# Which side chains suit this face of the bacillibactin transport regulator? A minibinder worked through mutation by mutation

The target is the bacillibactin transport regulator from Parabacteroides distasonis, possibly just one domain of it. Every structure and every outcome here is computed: the effect of each mutation is inferred from how a structure prediction model judges the interface, not from a measurement.

Target sequence: MSQIVDNLADTTSQIKRIDAAIQRIYITPQISVNELSSIACLSKKQFERLFHSFVGINPKEYTRIVRFQKALAQMQHQAGKEINQAQIAYASGYADQSHFIREFKKFCGYTPMSLLKVSNPYSDLFTNPI

The binder is an 83-residue helical minibinder.

Starting binder sequence: SEEEKEKFKFFIDAFGALYLIKELLEHADLSEDKRKELEDLKKEVKKMLRDVRKGKTKDYKKLAKEAKDILEYVMDHFFLKKQ

Predicted starting complex, target first:
Amino acid sequence: MSQIVDNLADTTSQIKRIDAAIQRIYITPQISVNELSSIACLSKKQFERLFHSFVGINPKEYTRIVRFQKALAQMQHQAGKEINQAQIAYASGYADQSHFIREFKKFCGYTPMSLLKVSNPYSDLFTNPI
Amino acid sequence: SEEEKEKFKFFIDAFGALYLIKELLEHADLSEDKRKELEDLKKEVKKMLRDVRKGKTKDYKKLAKEAKDILEYVMDHFFLKKQ
């Protein structure tokens, strides 16, 4: 068996597996690396190496970024409305509201509600004038 | 109001861009050219945030578009495919 020939065929299959993993993360951002590797029929180590070699970032960090991107989109959809942090967390693939708030604050320096107050200071004033 | 919505959208996309740039700089394999490009975009977004916080600009619709364009550029060229 020629390892070089098998590697070329495996490279085409590997590209398809990584494309499928990326699509799966986007659809189901709560998915674990263990689940992704199982779907790809690879060990966790093999999957992590393969994903990193083609994408340039490990799958755990990629998934965290996808969750955050989805949360940003949800917050923009709720602009000018009453923000539902629990709904945003679940829709974006976070385990719960607390997980979402911690991740958001870690990267933005503000909780989601604190950021709303900085960017939209009159929302509380509109509800309190009486 | 429309102004408050555009200001909120600006902050969301500006912090979103900074977050993605930070994650890429820390965790991704980047060429020197791509690393330099991300550092320059980070400086641009930080300047936009500083100008808004200091009241130097109130054109939030333009800023929101600029922040969105930077965020989409980073996603398209460094991380995710769009459409």

In the modelled complex, the binder's first helix does most of the work. Its F8, F11, I12 and F15 line up along a greasy target surface that includes L72, M75, L115 and L116. Further along, Y19 and L20 reach I65, while E23 sits near E61, a like charge. D29 makes a backbone-to-backbone hydrogen bond with G56, and the tail residues F79 and L80 rest near Y62. Each mutant below is compared with the best design so far, the baseline.

## I12Y

Binder I12 sits mid-helix, against target L72, M75, Q76 and L115. The mutation swaps a compact aliphatic side chain for a larger aromatic one with a hydroxyl. Predicted binding of the target deteriorates after I12Y, so the baseline stays. The model doesn't place Y12 with confidence; the likely problem is fitting tyrosine's extra bulk and polarity into a spot that held isoleucine.

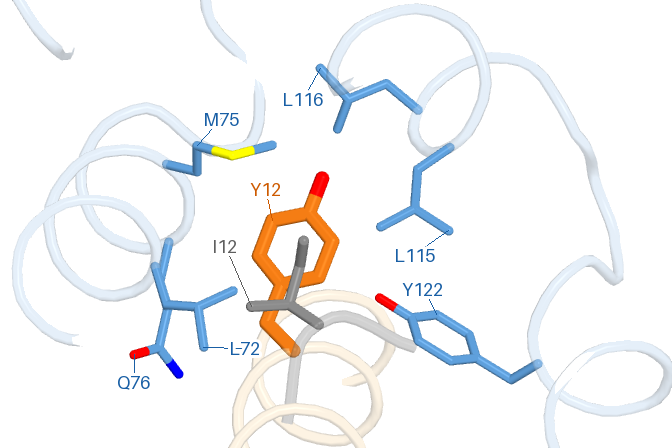
Close-up of I12Y, with the old side chain gray, the new one orange and target residues blue, including L72, M75, Q76 and L115. The close-ups each come from a single predicted structure, whose polar contacts are dashed; the text follows the consensus of the predictions, so the two can differ.

## F15R

One helical turn on, binder F15 touches target Y110 and L115. The mutation replaces a neutral aromatic ring with a long, positively charged chain. The F15R variant behaves as a compromised binder in the predictions, and the baseline is unchanged. R15 has no reliable placement. A plausible reason is that a charge is costly where a hydrophobic ring was buried against leucine and tyrosine.

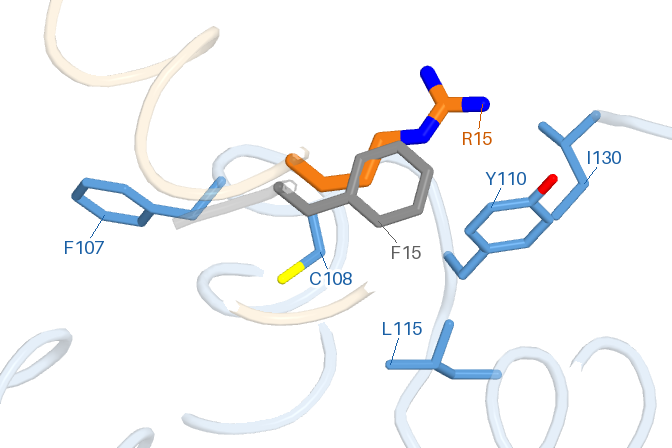
Close-up of F15R, with target residues F107, C108, Y110 and L115 among those drawn.

## L80I

Binder L80 is in the C-terminal tail and leans on target Y62. Isoleucine keeps the size and greasiness but changes the branching. L80I is expected to leave affinity for the target intact, and the baseline is kept. I80 now touches I22 instead of Y62, probably an even trade of one hydrophobic contact for another.

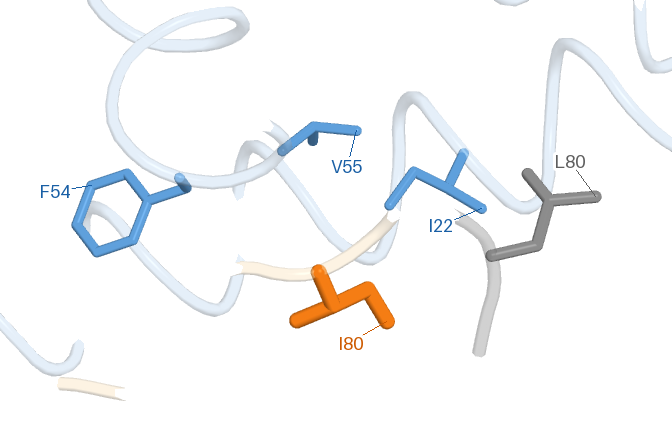
Close-up of L80I, the old binder laid onto the new pose, with target residues I22, F54 and V55.

## F8M, K9D and L80Q

Three mutations arrive together. Binder F8 covers target M75, A79, L116 and S119; K9 only skims Q76; L80 leans on Y62. Where all three are made, the binder's predicted affinity slips, and the baseline remains. None of the new side chains is placed confidently, so the blame can't be divided. Losing an aromatic at 8 and a greasy side chain at 80 may both contribute.

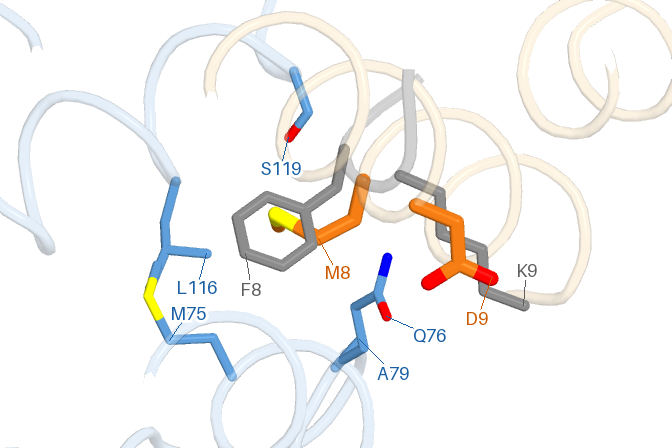
Close-up of F8M and K9D, with target residues M75, Q76, A79, L116 and S119.

## E23D

Binder E23 touches target I65 and F107 while sitting close to E61, which is also negative. Aspartate keeps the charge on a shorter chain. Predicted binding after E23D remains comparable, and the baseline stands. D23 still meets F107 and still faces E61, but loses I65, which the binder's M75 now reaches. With the charge unchanged, a small effect is unsurprising.

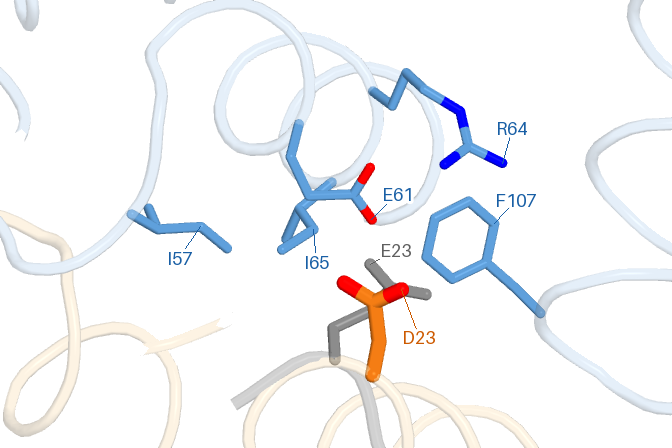
Close-up of E23D, with target residues I57, E61, R64, I65 and F107.

## K5N

Near the start of the helix, binder K5 rests on target G80. Asparagine is shorter and uncharged, but still polar. The K5N variant behaves as a binder equivalent to the baseline, by prediction, and isn't carried forward. The N5 side chain hydrogen-bonds to the backbone of G80, while K7 and F11 pick up contacts with F126. The new polar contact probably makes up for the lost lysine.

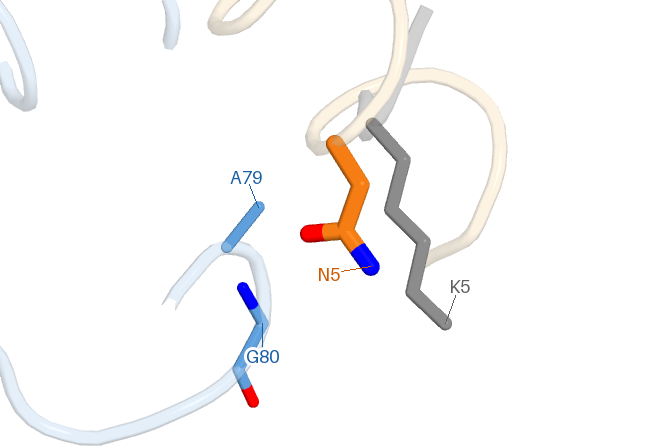
Close-up of K5N, with target residues A79 and G80.

## F79L

Binder F79, in the tail, touches target I57, Y62 and I65. Leucine is smaller and not aromatic, but equally greasy. F79L is expected to raise affinity for the target, and it becomes the new baseline. L79 keeps Y62 and I65, gives up I57, and its backbone hydrogen-bonds to Y62. That bond may help, though contacts elsewhere are both gained and lost, so the explanation is tentative.

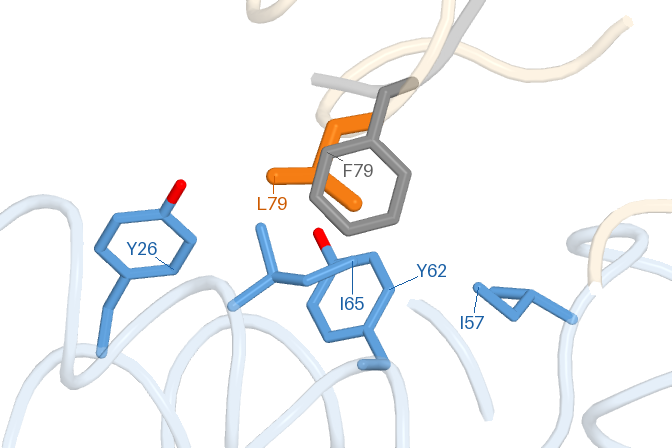
Close-up of F79L, with target residues Y26, I57, Y62 and I65.

## E4D, A28L, R53I and L71M

Four mutations at once. Binder E4 grazes target S119, N120 and P121; A28 grazes G56 and I57; R53 lies against F126; L71 touches L72. Where these four are made, predicted affinity slips a long way, and the F79L baseline stays. The model gives no dependable position for any of the new side chains, so neither the contacts nor the mutant itself shows which change is responsible.

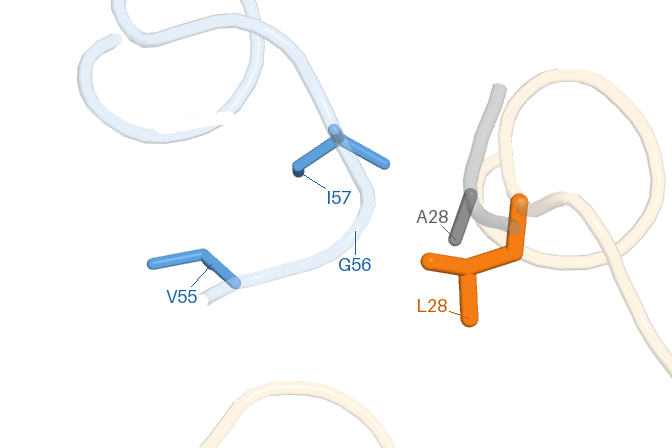
Close-up of A28L, with target residues V55, G56 and I57.

## D29H

Binder D29 sits in the loop after helix 1, where its backbone hydrogen-bonds to the backbone of target G56. Histidine replaces a small acid with a bulkier ring. Predicted binding deteriorates after D29H, and the baseline is kept. H29 isn't placed confidently, so the contacts don't explain the loss; the larger ring may simply be awkward here.

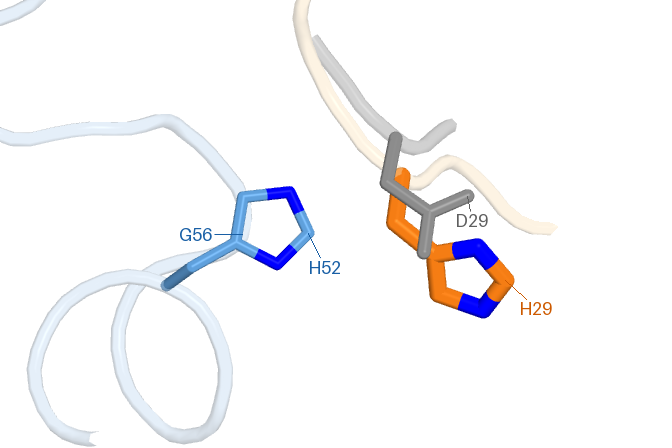
Close-up of D29H, with target residues H52 and G56.

## F11M

In the current baseline, binder F11 touches target L115, V118, S119 and F126. Methionine is also hydrophobic, but slimmer and more flexible. The F11M variant behaves as an improved binder in the predictions and becomes the baseline. Oddly, M11 itself contacts only Y122. The whole pose shifts, with Y19 gaining F68 and E23 regaining I65, so the benefit may come from a better overall seat rather than from M11's own contacts.

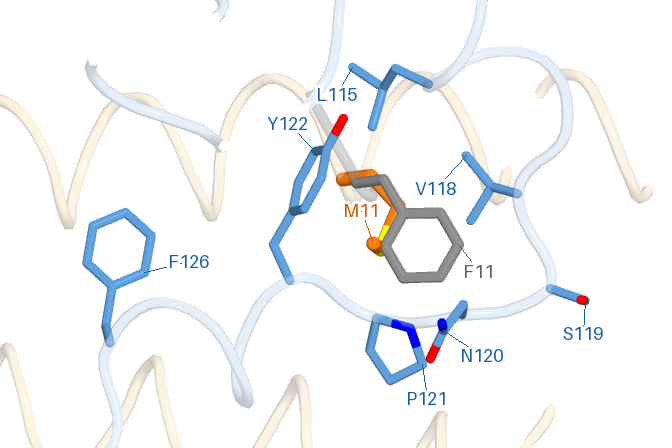
Close-up of F11M, with target residues L115, V118, S119, Y122 and F126 among those drawn.

## I12L

Position 12 again: in this baseline, binder I12 touches target L72, M75 and Q76. Leucine has the same size and greasiness, with a different shape. I12L is expected to raise affinity for the target, and it is carried forward. L12 keeps all three contacts, and the neighboring F15 now reaches L115. Leucine's shape probably suits this hydrophobic patch slightly better.

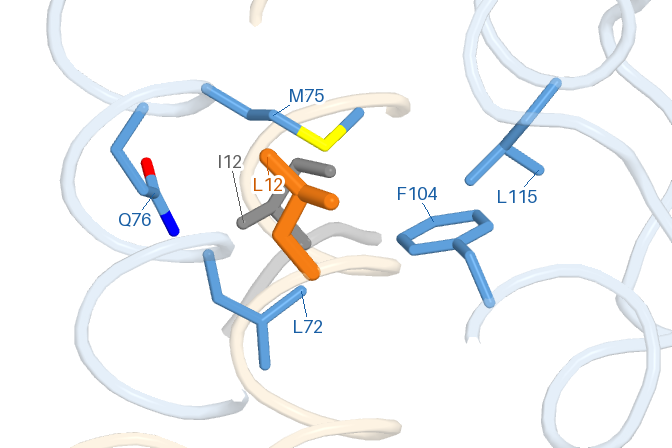
Close-up of I12L, with target residues L72, M75, Q76, F104 and L115.

## K82S

Binder K82, near the C-terminus, only just reaches target F54. Serine is small and uncharged. Where K82S is made, predicted affinity is preserved, and the baseline doesn't change. S82 touches I22 and Q23, and L80 gains V55, but the backbone hydrogen bond from G16 to Q69 is lost. These gains and losses may roughly cancel.

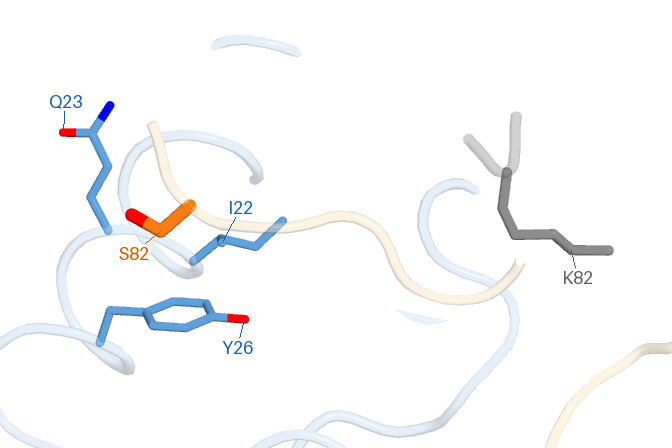
Close-up of K82S, the old binder laid onto the new pose, with target residues I22, Q23 and Y26.

## F8I, M11P and D29Y

Binder F8 covers target M75, A79, L115 and L116; M11 touches L115; D29 touches H52 and keeps its backbone bond to G56. Predicted binding deteriorates sharply after this trio, and the baseline holds. I8 retains only A79, P11 moves to F126, and Y29 keeps the backbone bond but not H52. The pose shifts too. Proline tends to disrupt helices, a likely contributor, but the three mutations can't be separated.

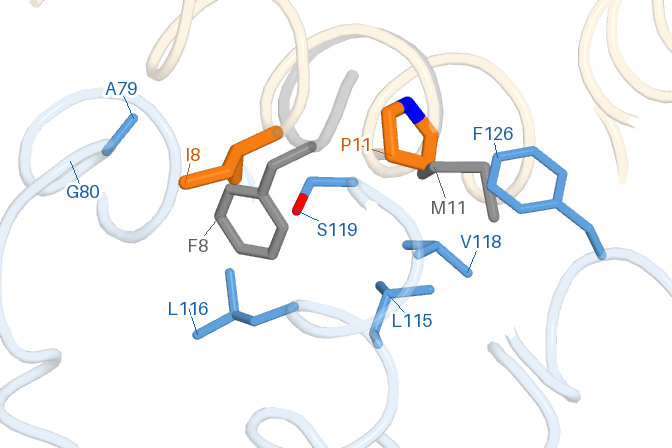
Close-up of F8I and M11P, with target residues A79, L115, L116 and F126 among those drawn.

## F15H

Binder F15 now touches target C108 and L115. Histidine keeps a ring, but a smaller and more polar one. The F15H variant behaves as a compromised binder, according to the model, and is dropped. H15 holds C108 and meets Y110, but loses L115. As with arginine here, added polarity probably suits this greasy site poorly.

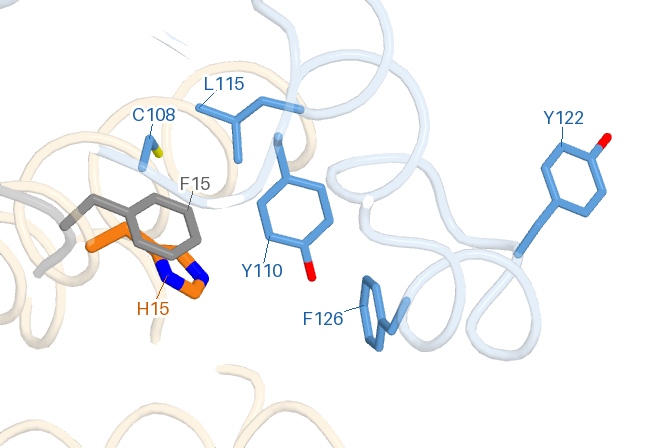
Close-up of F15H, with target residues C108, Y110 and L115 among those drawn.

## K9L, H27Y, R53K and L71R

Binder K9 touches target Q76 and A79, with a backbone bond to Q76; H27 touches I57 and E61; R53 grazes P121; L71 grazes Q69. Together, the four mutations are expected to raise affinity for the target, and all are carried forward. L9 and Y27 keep their neighbors, K53 reaches F126, and R71 hydrogen-bonds to Q69. That new polar pairing is a reasonable candidate for the gain, but nothing isolates it.

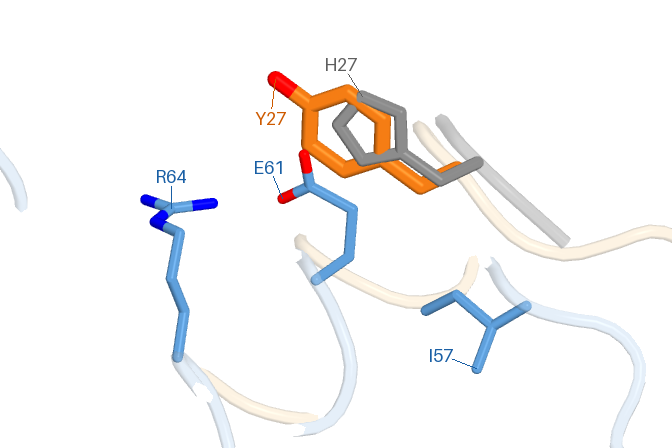
Close-up of H27Y, with target residues I57, E61 and R64.

## L12Y

Binder L12 touches target L72, M75 and Q76. This mutation tries tyrosine at position 12 in the updated background. Where L12Y is made, predicted affinity slips steeply, and the baseline stays. Y12 keeps M75 and Q76 but loses L72, while F8 gives up M75 and S119. The bulkier, more polar side chain likely disturbs its surroundings as well as its own site.

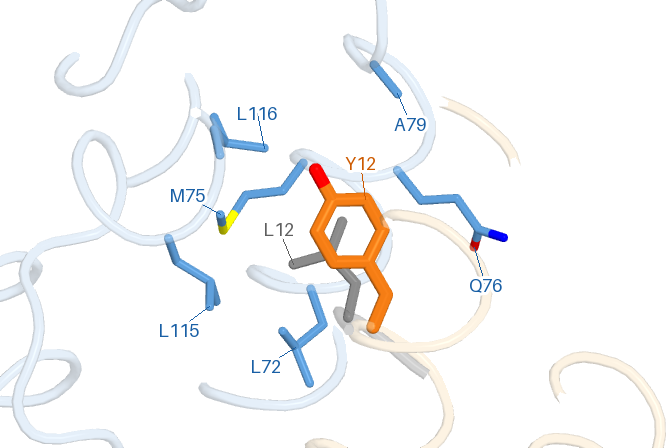
Close-up of L12Y, with target residues L72, M75, Q76, A79, L115 and L116.

## L18P, K53L and K81L

Binder L18, within helix 1, touches target F107; K53 touches F126; K81 grazes F54 and V55. Predicted binding deteriorates sharply after these three mutations, and none is kept. P18 and L53 hold no lasting target contact, although L81 finds I18 and I22. G16 also loses its backbone bond to Q69. A proline inside the main binding helix is a likely suspect, not a proven one.

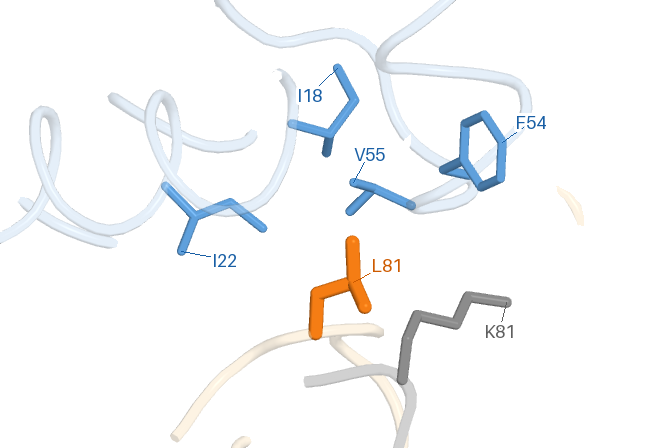
Close-up of K81L, the old binder laid onto the new pose, with target residues I18, I22, F54 and V55.

## Y19G, D29K and L80F

Binder Y19 touches target I65, F68 and F107; D29 touches H52 and shares the backbone bond with G56; L80 has no lasting contact. The triple variant behaves as an improved binder in the predictions and becomes the baseline. G19 keeps only a trace of F107, K29 retains H52 and the backbone bond, and F80 now meets V55. F80's hydrophobic contact may help, but the contacts don't explain why losing Y19's is tolerated.

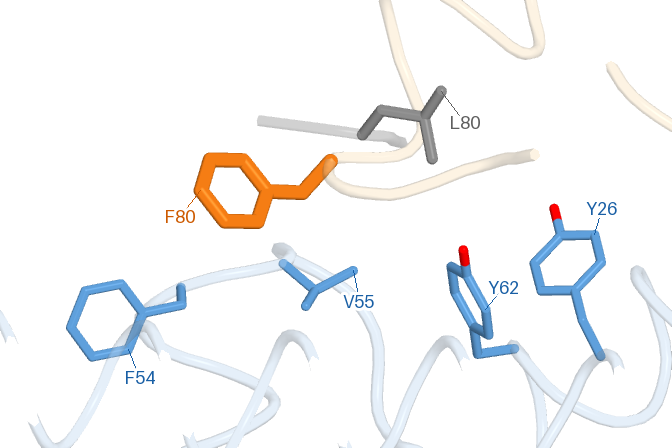
Close-up of L80F, with target residues Y26, F54, V55 and Y62.

## The best design

That last mutant is the best overall, with a large predicted improvement over the starting binder. It carries K9L, F11M, I12L, Y19G, H27Y, D29K, R53K, L71R, F79L and L80F.

Final binder sequence: SEEEKEKFLFMLDAFGALGLIKELLEYAKLSEDKRKELEDLKKEVKKMLRDVKKGKTKDYKKLAKEAKDIREYVMDHFLFKKQ

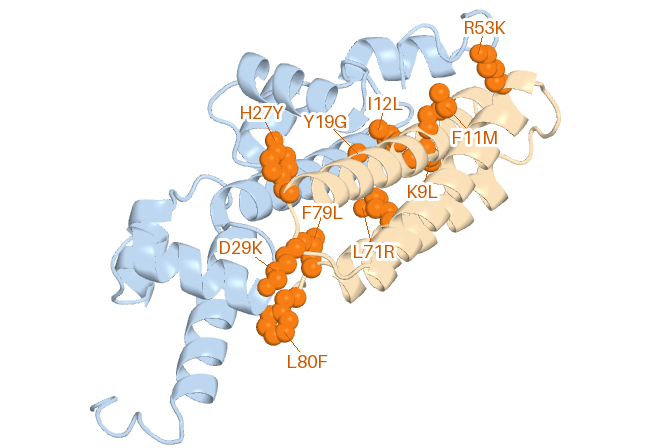
The whole final complex, target pale blue and binder pale orange, with side chains that differ from the start as orange spheres.

## What this target wants from a binder

The predictions favor a hydrophobic stripe along helix 1, facing target M75, A79, L115 and L116. Position 15 wants phenylalanine: arginine and histidine both cost predicted affinity on their own. Position 12 wants a compact aliphatic, leucine over isoleucine, and tyrosine fails in both backgrounds. Position 11 favors methionine over phenylalanine. Phenylalanine at 8 looks worth keeping, though both replacements came with other mutations.

Around the edges, polar side chains have a place. R71 pairs with target Q69, and E23 ends up in a salt bridge with R64 despite sitting near E61; shortening it to aspartate changes little. Position 5 accepts lysine or asparagine. In the tail, leucine at 79 is favored, and a greasy side chain at 80 seems sensible, with phenylalanine part of the best design.

Avoid charge or extra polarity in the greasy stripe, and be wary of proline in helix 1: both mutants containing one fare much worse, though never with proline alone. Position 29 gives no simple rule. Histidine hurts by itself, while lysine sits in a winning combination.